# Redesigning an antibody Fv against a transcriptional repressor

The antibody covered a mostly helical surface of a transcriptional repressor from unclassified Candidatus Epulonipiscium. Arginines lay toward one side of this patch and acidic residues toward the other, with tyrosines among them. All structures and binding effects described here came from computation rather than measurement.

Target: MAYNTKNRQQLLEIIKSQKDRYIAIDEIHAALEKQNIKMSLSTIYRYIDYLQEENLVSQYIDVNDKKSYFRYIGDNPDCKQHLHLKCTQCGITIHLPPDTLNQDNIQDFKIEYNSSIINGICKNCQ

Starting Fv: VH: EVQLQQSGAELVRPGASVKLSCTASGFDFTRGAMHWVKQRPEQGLEWIGRILTGNGQTRYAPKFQDKATITADTSSNTAYLQLSSLTSEDTAVYYCTRRREDSDVYMAYWGQGTTLTVSS VL: DIQMTQTTSSLSASLGDRVTISCRASQDIENRLNWYQQKPDGTVKLLIYYSSTLQSGVPSRFSGSGSGTDYSLTISNLEQEDIATYFCQQDDNYPFTFGGGTKLEIK

Computed backbone of the complex, before any changes:
Amino acid sequence: MAYNTKNRQQLLEIIKSQKDRYIAIDEIHAALEKQNIKMSLSTIYRYIDYLQEENLVSQYIDVNDKKSYFRYIGDNPDCKQHLHLKCTQCGITIHLPPDTLNQDNIQDFKIEYNSSIINGICKNCQ
Amino acid sequence: EVQLQQSGAELVRPGASVKLSCTASGFDFTRGAMHWVKQRPEQGLEWIGRILTGNGQTRYAPKFQDKATITADTSSNTAYLQLSSLTSEDTAVYYCTRRREDSDVYMAYWGQGTTLTVSS
Amino acid sequence: DIQMTQTTSSLSASLGDRVTISCRASQDIENRLNWYQQKPDGTVKLLIYYSSTLQSGVPSRFSGSGSGTDYSLTISNLEQEDIATYFCQQDDNYPFTFGGGTKLEIK
């Protein structure tokens, strides 16, 4: 329906505005409220599931706080595998250049790049 | 056209596990989700959860969080529902479902259902 | 969880009749309301989505209406093939939930 299209677009723009940073659901909810868009957390999750089904958004679950975080990845069927660095202090996420790791296996583990992230502390938080 | 072919009826003992399958055709299996629904004879329909088949990520109704495991195999276009520690409460018909292409109508197409009987 | 209530569990009507099946949500679901038909053999089909939009291939004698918390399915000019159980379902919030169903019999 048309009304869902406007709210979906606004939610997508909030995620896109984070560029390479992962954003949590409660941050998305707060940003929507600033724009006078009332959307429940469950509805935000449901719309994000739709965006994931369209390959526009990826999810990461932080092992420390158990929260889900989301990042815009675009609609690109030729996506290259990238590892990401996440600052555990401020949440900034950057990606390593393509081909940083030249192997699919480490210690007989197959690397699942789309669900793996390297946590650290960025320069600004050191 | 979307087709969902489910595995055949199962008769299992309490305490065992079972793995039900749903083989899909007529759409890009790697896009979107496959959903599972439970129907007991006198209890109506319950949404179990879904899997995003492109990356394996799942979501479950809280009631099924510790009962069900949903997986998918993109090489065979098959989604699976594994049920553990079976009791008589798990006796039901189980459906897999699929959305309309590029749509948020999530349970538009339904498989034929698989009957599970848990009996001593 | 959003509770979906169909207060009528069973209906009996005559061929050619018009029947209305009600569905109430425990909170506003913003027209995220679907109707399903389950035939006696277990076959399930989507009839209506977004409260009032008819799924492709569904006869025009089926219609849906409502908003907020109150929704209904109307079947006009009942035919023998309409013997089935009808379920409402919301997909506004997780977990997705169904009404208890309304079994329609033709006398």
């Amino acid at each position: 329906m048309a009304y869902n299209t406007k709210n979906r677009q606004q939610l997508l723009e909030i995620i896109k505005s984070q560029k390479d940073r992962y954003i949590a659901i409660d941050e998305i909810h707060a940003a929507l409220e600033k724009q006078n868009i009332k959307m429940s957390l469950s509805t935000i999750y449901r719309y994000i599931d739709y965006l994931q089904e369209e390959n526009l958004v990826s999810q990461y679950i932080d092992v420390n706080d158990k929260k889900s975080y989301f990042r815009y990845i675009g609609d690109n069927p030729d996506c290259k595998q990238h590892l990401h660095l996440k600052c555990t202090q401020c949440g900034i996420t950057i990606h390593l250049p393509p081909d940083t790791l030249n192997q699919d296996n480490i210690q007989d583990f197959k690397i699942e790049y789309n669900s793996s992230i390297i946590n650290g502390i960025c320069k600004n938080c050191q | 056209e979307v087709q969902l072919q489910q595995s055949g009826a199962e008769l299992v003992r309490p305490g065992a596990s079972v793995k039900l399958s749903c083989t899909a055709s007529g759409f890009d299996f790697t896009r979107g989700a496959m959903h599972w629904v439970k129907q007991r004879p006198e209890q109506g329909l319950e949404w179990i959860g879904r899997i995003l088949t492109g990356n394996g990520q799942t979501r479950y109704a809280p009631k099924f969080q510790d009962k069900a495991t949903i997986t998918a195999d993109t090489s065979s276009n098959t989604a699976y529902l594994q049920l553990s520690s079976l009791t008589s409460e798990d006796t039901a018909v189980y459906y897999c479902t699929r959305r309309r292409e590029d749509s948020d109508v999530y349970m538009a197409y339904w498989g034929q259902g698989t009957t599970l009987t848990v009996s001593s | 969880d959003i509770q979906m209530t169909q207060t009528t569990s069973s209906l009996s009507a005559s061929l050619g009749d018009r029947v209305t099946i009600s569905c109430r949500a425990s909170q506003d679901i913003e027209n995220r309301l679907n109707w399903y038909q389950q035939k006696p053999d277990g076959t399930v089909k989507l009839l209506i989505y977004y409260s009032s939009t008819l799924q492709s291939g569904v006869p025009s004698r089926f219609s849906g209406s409502g908003s907020g918390t109150d929704y209904s399915l109307t079947i006009s000019n009942l035919e023998q093939e309409d013997i089935a159980t009808y379920f409402c379902q919301q997909d506004d919030n997780y977990p997705f939930t169904f009404g208890g169903g309304t079994k329609l019999e033709i006398k």

Residues are numbered sequentially along each chain, not by an antibody scheme. Binder residues are marked heavy or light, and all others belong to the target.

## Heavy Asp104Tyr and light Tyr94Phe

Heavy Asp104, in CDR-H3, formed a salt bridge with Arg8 and lay against Tyr50. Light Tyr94 rested on Arg46 and hydrogen-bonded to Asp49. The variant's predicted grip on the target loosened. It could not be placed reliably, but losing the carboxylate, the hydroxyl or both probably cost polar contacts.

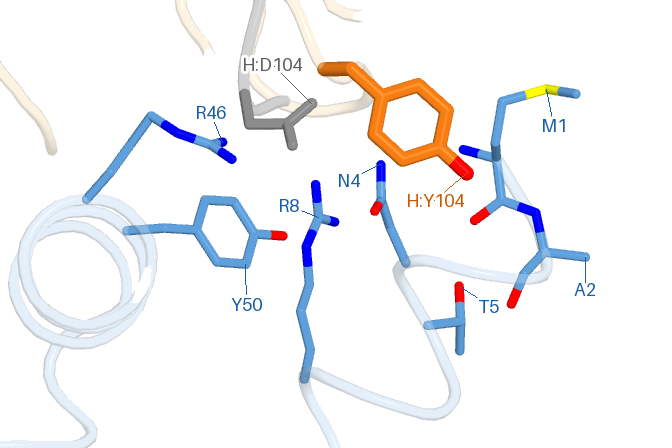
Heavy Asp104Tyr overlaid on the earlier pose near Arg8, Arg46 and Tyr50, with the old side chain gray, the new one orange and target residues blue. Each close-up shows one of several predicted models, with close polar atoms joined by dashes; the discussion ignores those that don't recur across predictions.

## Heavy Gly32Phe, Arg99Asn and Asp104Phe, and light Tyr50Arg

Heavy Arg99 paired with Glu53 and Glu54, and heavy Asp104 with Arg8. Heavy Gly32 grazed Glu53, and light Tyr50 grazed Met1. Carrying these substitutions, the binder was predicted to bind far worse than the starting design. No dependable pose emerged, and the lost salt bridges were plausible culprits.

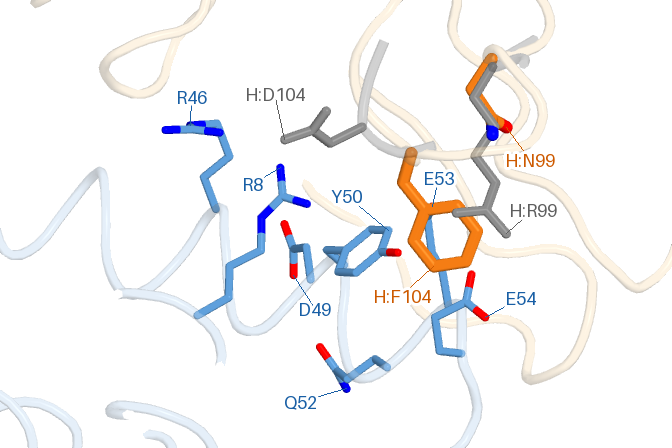
Heavy Asp104Phe and Arg99Asn overlaid on the earlier pose near Arg8, Glu53 and Glu54.

## Heavy Ser103Arg

Heavy Ser103 only brushed Tyr50. In a word, the predicted result was worse. The binding mode was uncertain, though added positive charge may have suited a loop near Arg8 and Arg46 poorly.

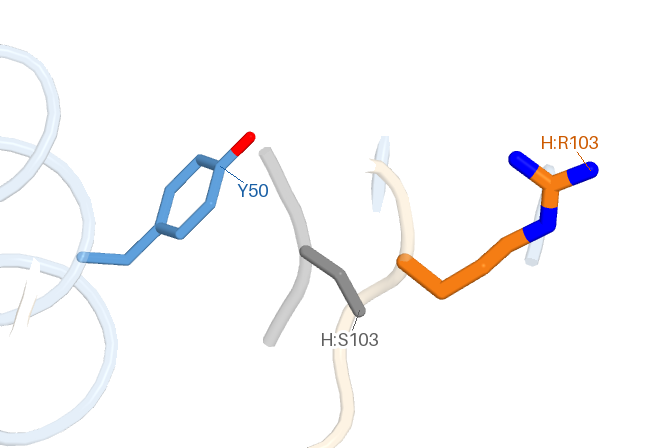
Heavy Ser103Arg overlaid on the earlier pose beside Tyr50.

## Heavy Asp102Thr and Tyr106Asp, and light Asn93Ile and Phe96Tyr

Heavy Asp102 sat near the like-charged Glu54, heavy Tyr106 and light Phe96 lay against Arg46, and light Asn93 hydrogen-bonded to Ser40 and Thr43. What followed for predicted binding was impairment. With no settled pose, the cause stayed unclear, but lost packing and hydrogen bonds may have outweighed any relief of repulsion.

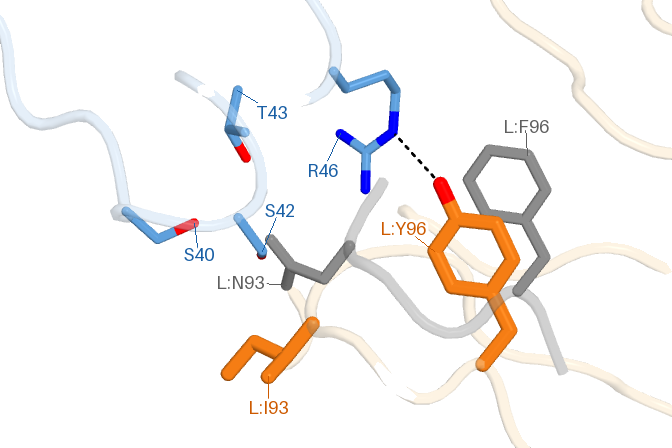
Light Asn93Ile and Phe96Tyr with Ser40, Ser42, Thr43 and Arg46.

## Heavy Leu52Ile

Heavy Leu52, in CDR-H2, rested against Gln52 and Glu53. In the variant, predicted binding was enhanced, making it the best design so far. Isoleucine kept the same partners, while the heavy Gly54 backbone gained a hydrogen bond to Lys80 and heavy Ala33 traded its backbone bond to Glu53 for packing. Branching closer to the backbone may have seated the loop better.

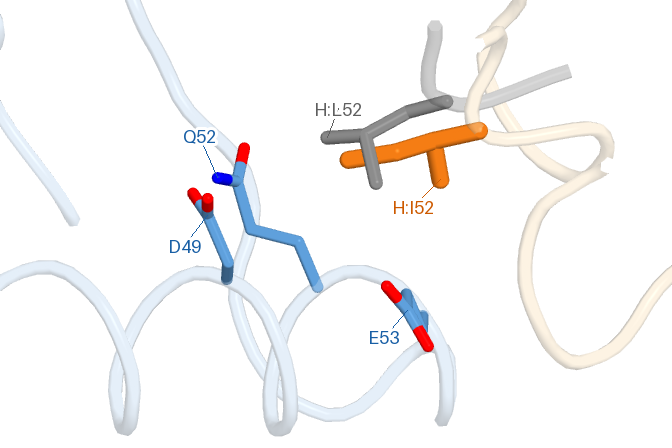
Heavy Leu52Ile with Asp49, Gln52 and Glu53.

## Heavy Gly54Ser and light Asp91Asn

Heavy Gly54 made the backbone bond to Lys80, and light Asp91 lay at the fringe of Arg46. The modelled grip loosened relative to the Leu52Ile design. Heavy Ser54 bonded to Asn55 instead, and light Asn91 remained marginal. Either that exchange or the loss of negative charge near Arg46 could have been responsible.

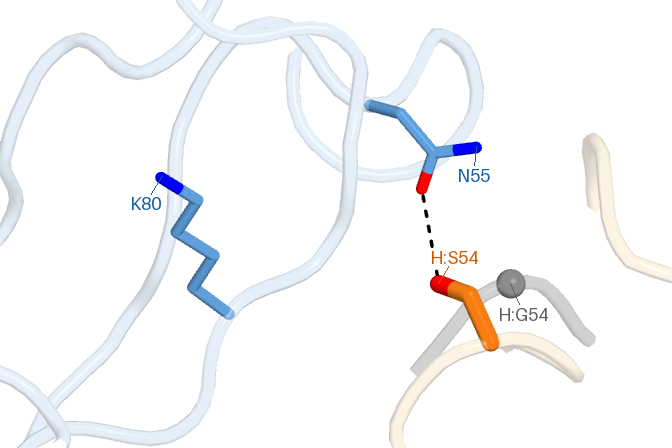
Heavy Gly54Ser with Asn55 and Lys80.

## Heavy Gly54Tyr and Arg59Ile

Heavy Gly54 again started from its Lys80 contact, while heavy Arg59 lay against Tyr45 and hydrogen-bonded to it. With this pair, the binder was expected to bind worse than the best design so far. Its placement was doubtful, but a bulky ring replacing glycine may have crowded the interface.

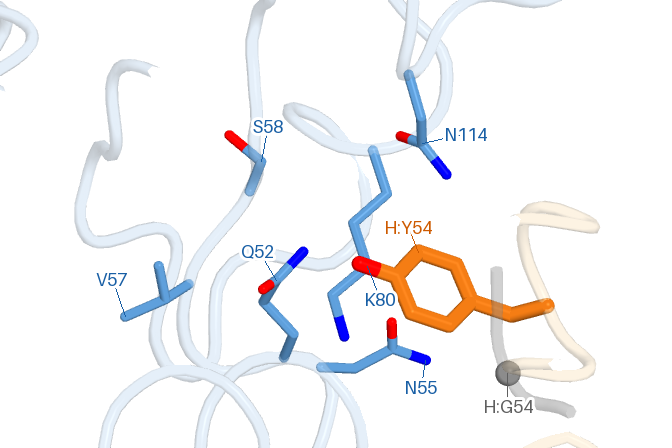
Heavy Gly54Tyr with Gln52, Asn55, Lys80 and Asn114.

## Heavy Arg59Lys

This substitution kept the charge of heavy Arg59, the partner of Tyr45. The computed effect was neutral, and the Leu52Ile design stood. Lysine made no lasting contact, while light Glu30 gained a hydrogen bond to Thr43. The Tyr45 contact seemed dispensable.

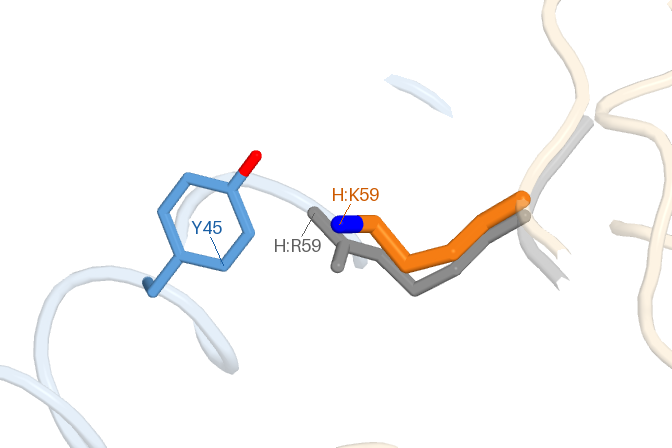
Heavy Arg59Lys beside Tyr45.

## Heavy Gly32Asp

Heavy Gly32, in CDR-H1, now made a backbone-to-backbone hydrogen bond with Glu53. Severe impairment of predicted binding followed the substitution, and no credible pose was found. So close an approach probably left little room for a side chain, which would also fit the earlier phenylalanine variant. Aspartate also brought like charge toward Glu53.

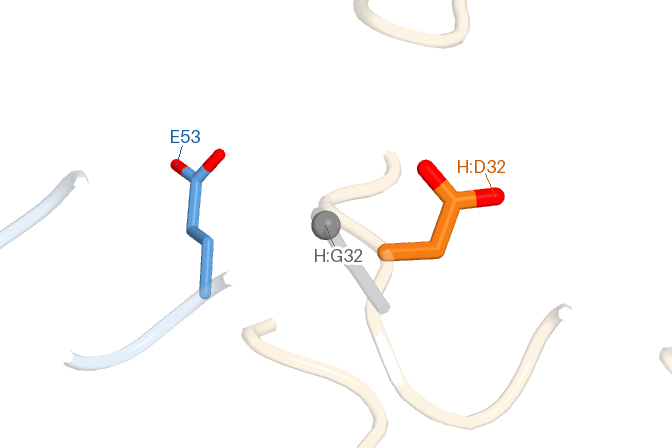
Heavy Gly32Asp overlaid on the earlier pose beside Glu53.

## Heavy Arg59Val and Ser103Ile

Heavy Arg59 held Tyr45, and heavy Ser103 skimmed Tyr50. Predicted binding was roughly preserved, leaving the best design so far unchanged. Neither new side chain engaged the target steadily, though heavy Tyr106 gained packing against Arg46. Both positions appeared peripheral.

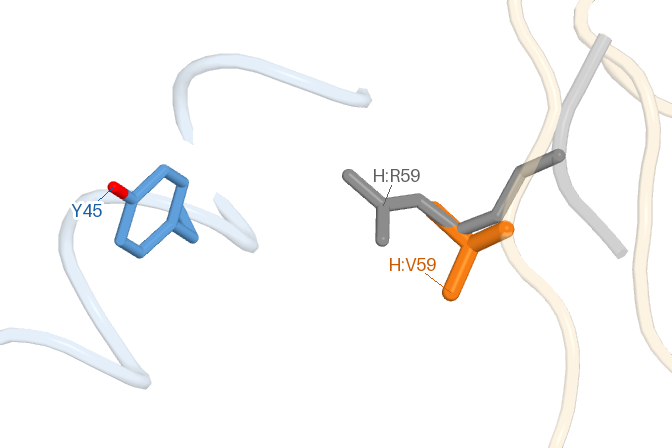
Heavy Arg59Val beside Tyr45.

## Heavy Glu101Ser and light Arg32Phe

Heavy Glu101 had no stable partner, while light Arg32, in CDR-L1, pressed against the like-charged Arg46. The predicted grip tightened, and both substitutions were carried forward. Light Phe32 kept the packing without the repulsion, a likely benefit, although heavy Ser101, still out of contact, may have helped indirectly. Among other shifts, heavy Tyr106 gained a hydrogen bond to Asp49 as heavy Arg50 lost its salt bridge there.

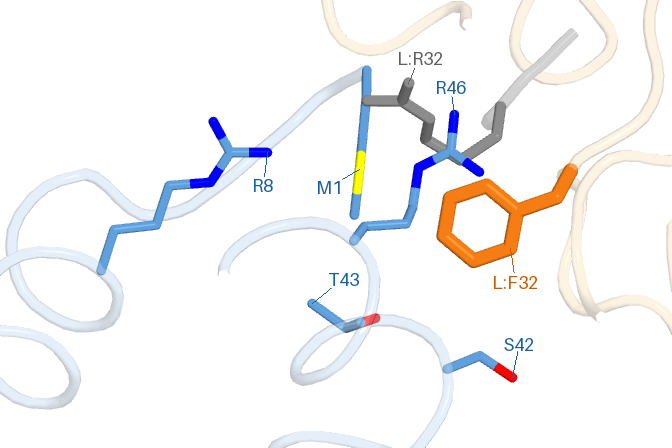
Light Arg32Phe with Arg8, Thr43 and Arg46.

## Heavy Ala33Asn, Arg99Asn, Asp104Ala and Val105Tyr

Heavy Ala33 lay against Glu53, and heavy Arg99 formed a salt bridge with it. Heavy Asp104 engaged Arg8 and Arg46, which heavy Val105 just reached. So altered, the binder was predicted to bind far worse than the best design so far. It had no trustworthy pose, and stripping these charges from CDR-H3 was again a likely cause.

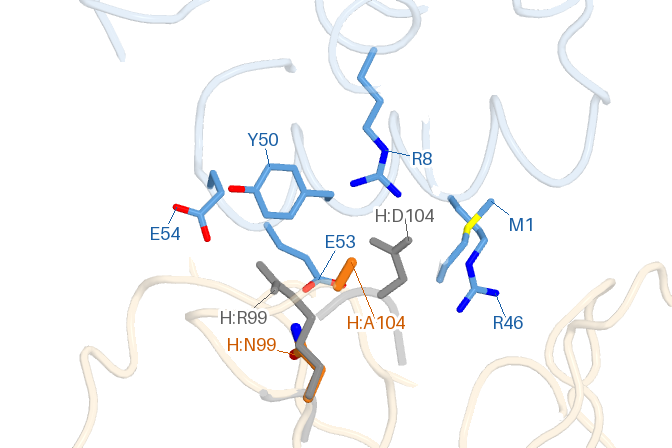
Heavy Asp104Ala and Arg99Asn overlaid on the earlier pose near Arg8, Arg46 and Glu53.

## Heavy Gly54Asn and light Gln55Glu, Asp92Leu and Asn93Gln

By now heavy Gly54 only grazed Asn55. Light Asp92 hydrogen-bonded to Ser42, while light Gln55 and Asn93 had no persistent contacts. The computed verdict was better, and all four substitutions were kept.

Heavy Asn54 bonded to the backbone of Gln52 and Glu53 and lay against Asn55. Light Leu92 rested on Ser42, light Gln93 hydrogen-bonded to it, and light Glu55 remained unengaged. The salt bridge from heavy Arg50 to Asp49 returned, although some peripheral hydrogen bonds disappeared. Asparagine may have reached backbone groups that serine had not, but no substitution could be credited alone.

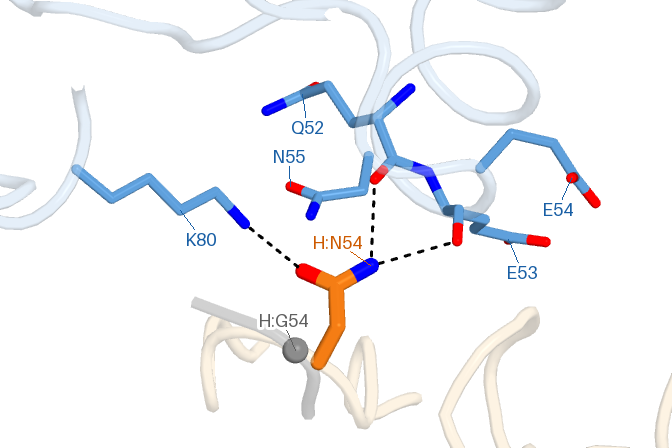
Heavy Gly54Asn with Gln52, Glu53 and Asn55.

## Heavy Arg99Phe, Ser103Gly and Tyr106Phe, and light Tyr94Asp

Heavy Arg99 bridged Glu53 and Glu54, heavy Ser103 brushed Tyr50, and heavy Tyr106 bonded to the backbone of Arg46 and Tyr50. Light Tyr94 hydrogen-bonded to Asp49. Predicted binding fell steeply, and the pose was unresolved. Lost salt bridges and hydroxyls, with a new negative charge near Asp49, offered plausible reasons.

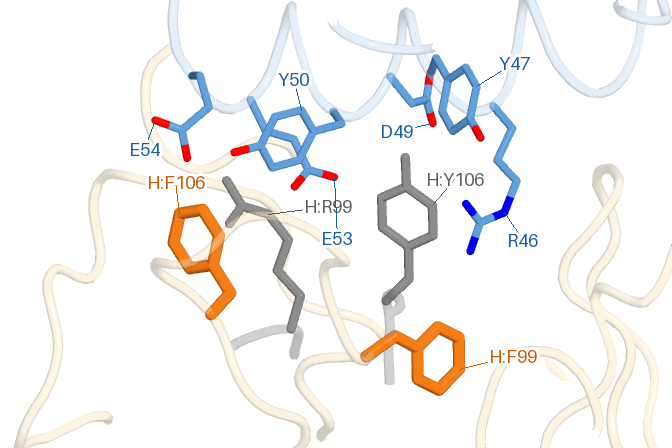
Heavy Tyr106Phe and Arg99Phe overlaid on the earlier pose near Arg46, Tyr50, Glu53 and Glu54.

## What the target wants from a binder

The best design overall combined heavy Leu52Ile, Gly54Asn and Glu101Ser with light Arg32Phe, Gln55Glu, Asp92Leu and Asn93Gln. It was predicted to bind far better than the start, with moderate confidence in its interface.

Final Fv: VH: EVQLQQSGAELVRPGASVKLSCTASGFDFTRGAMHWVKQRPEQGLEWIGRIITNNGQTRYAPKFQDKATITADTSSNTAYLQLSSLTSEDTAVYYCTRRRSDSDVYMAYWGQGTTLTVSS VL: DIQMTQTTSSLSASLGDRVTISCRASQDIENFLNWYQQKPDGTVKLLIYYSSTLESGVPSRFSGSGSGTDYSLTISNLEQEDIATYFCQQDLQYPFTFGGGTKLEIK

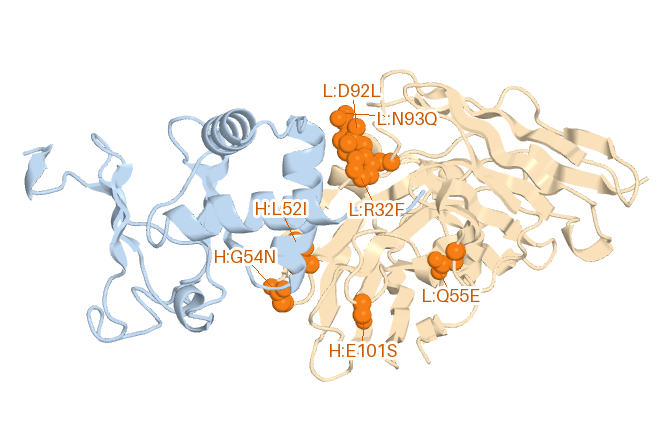
The final complex, with the target pale blue, the binder pale orange and side chains that differ from the start as orange spheres.

The predictions favored matching charge across the patch, with heavy Arg99 facing Glu53 and Glu54, and heavy Asp104 facing Arg8 and Arg46. Every variant that replaced either fared worse, as did those replacing the hydrogen-bonding heavy Tyr106 or light Tyr94, though always alongside other substitutions.

Around this core, they favored isoleucine at heavy 52 and, less separably, an uncharged ring at light 32, asparagine at heavy 54, and leucine and glutamine at light 92 and 93. Heavy 59 tolerated change. They argued against a side chain at heavy 32, arginine at heavy 103, and charges that matched their neighbors on the target.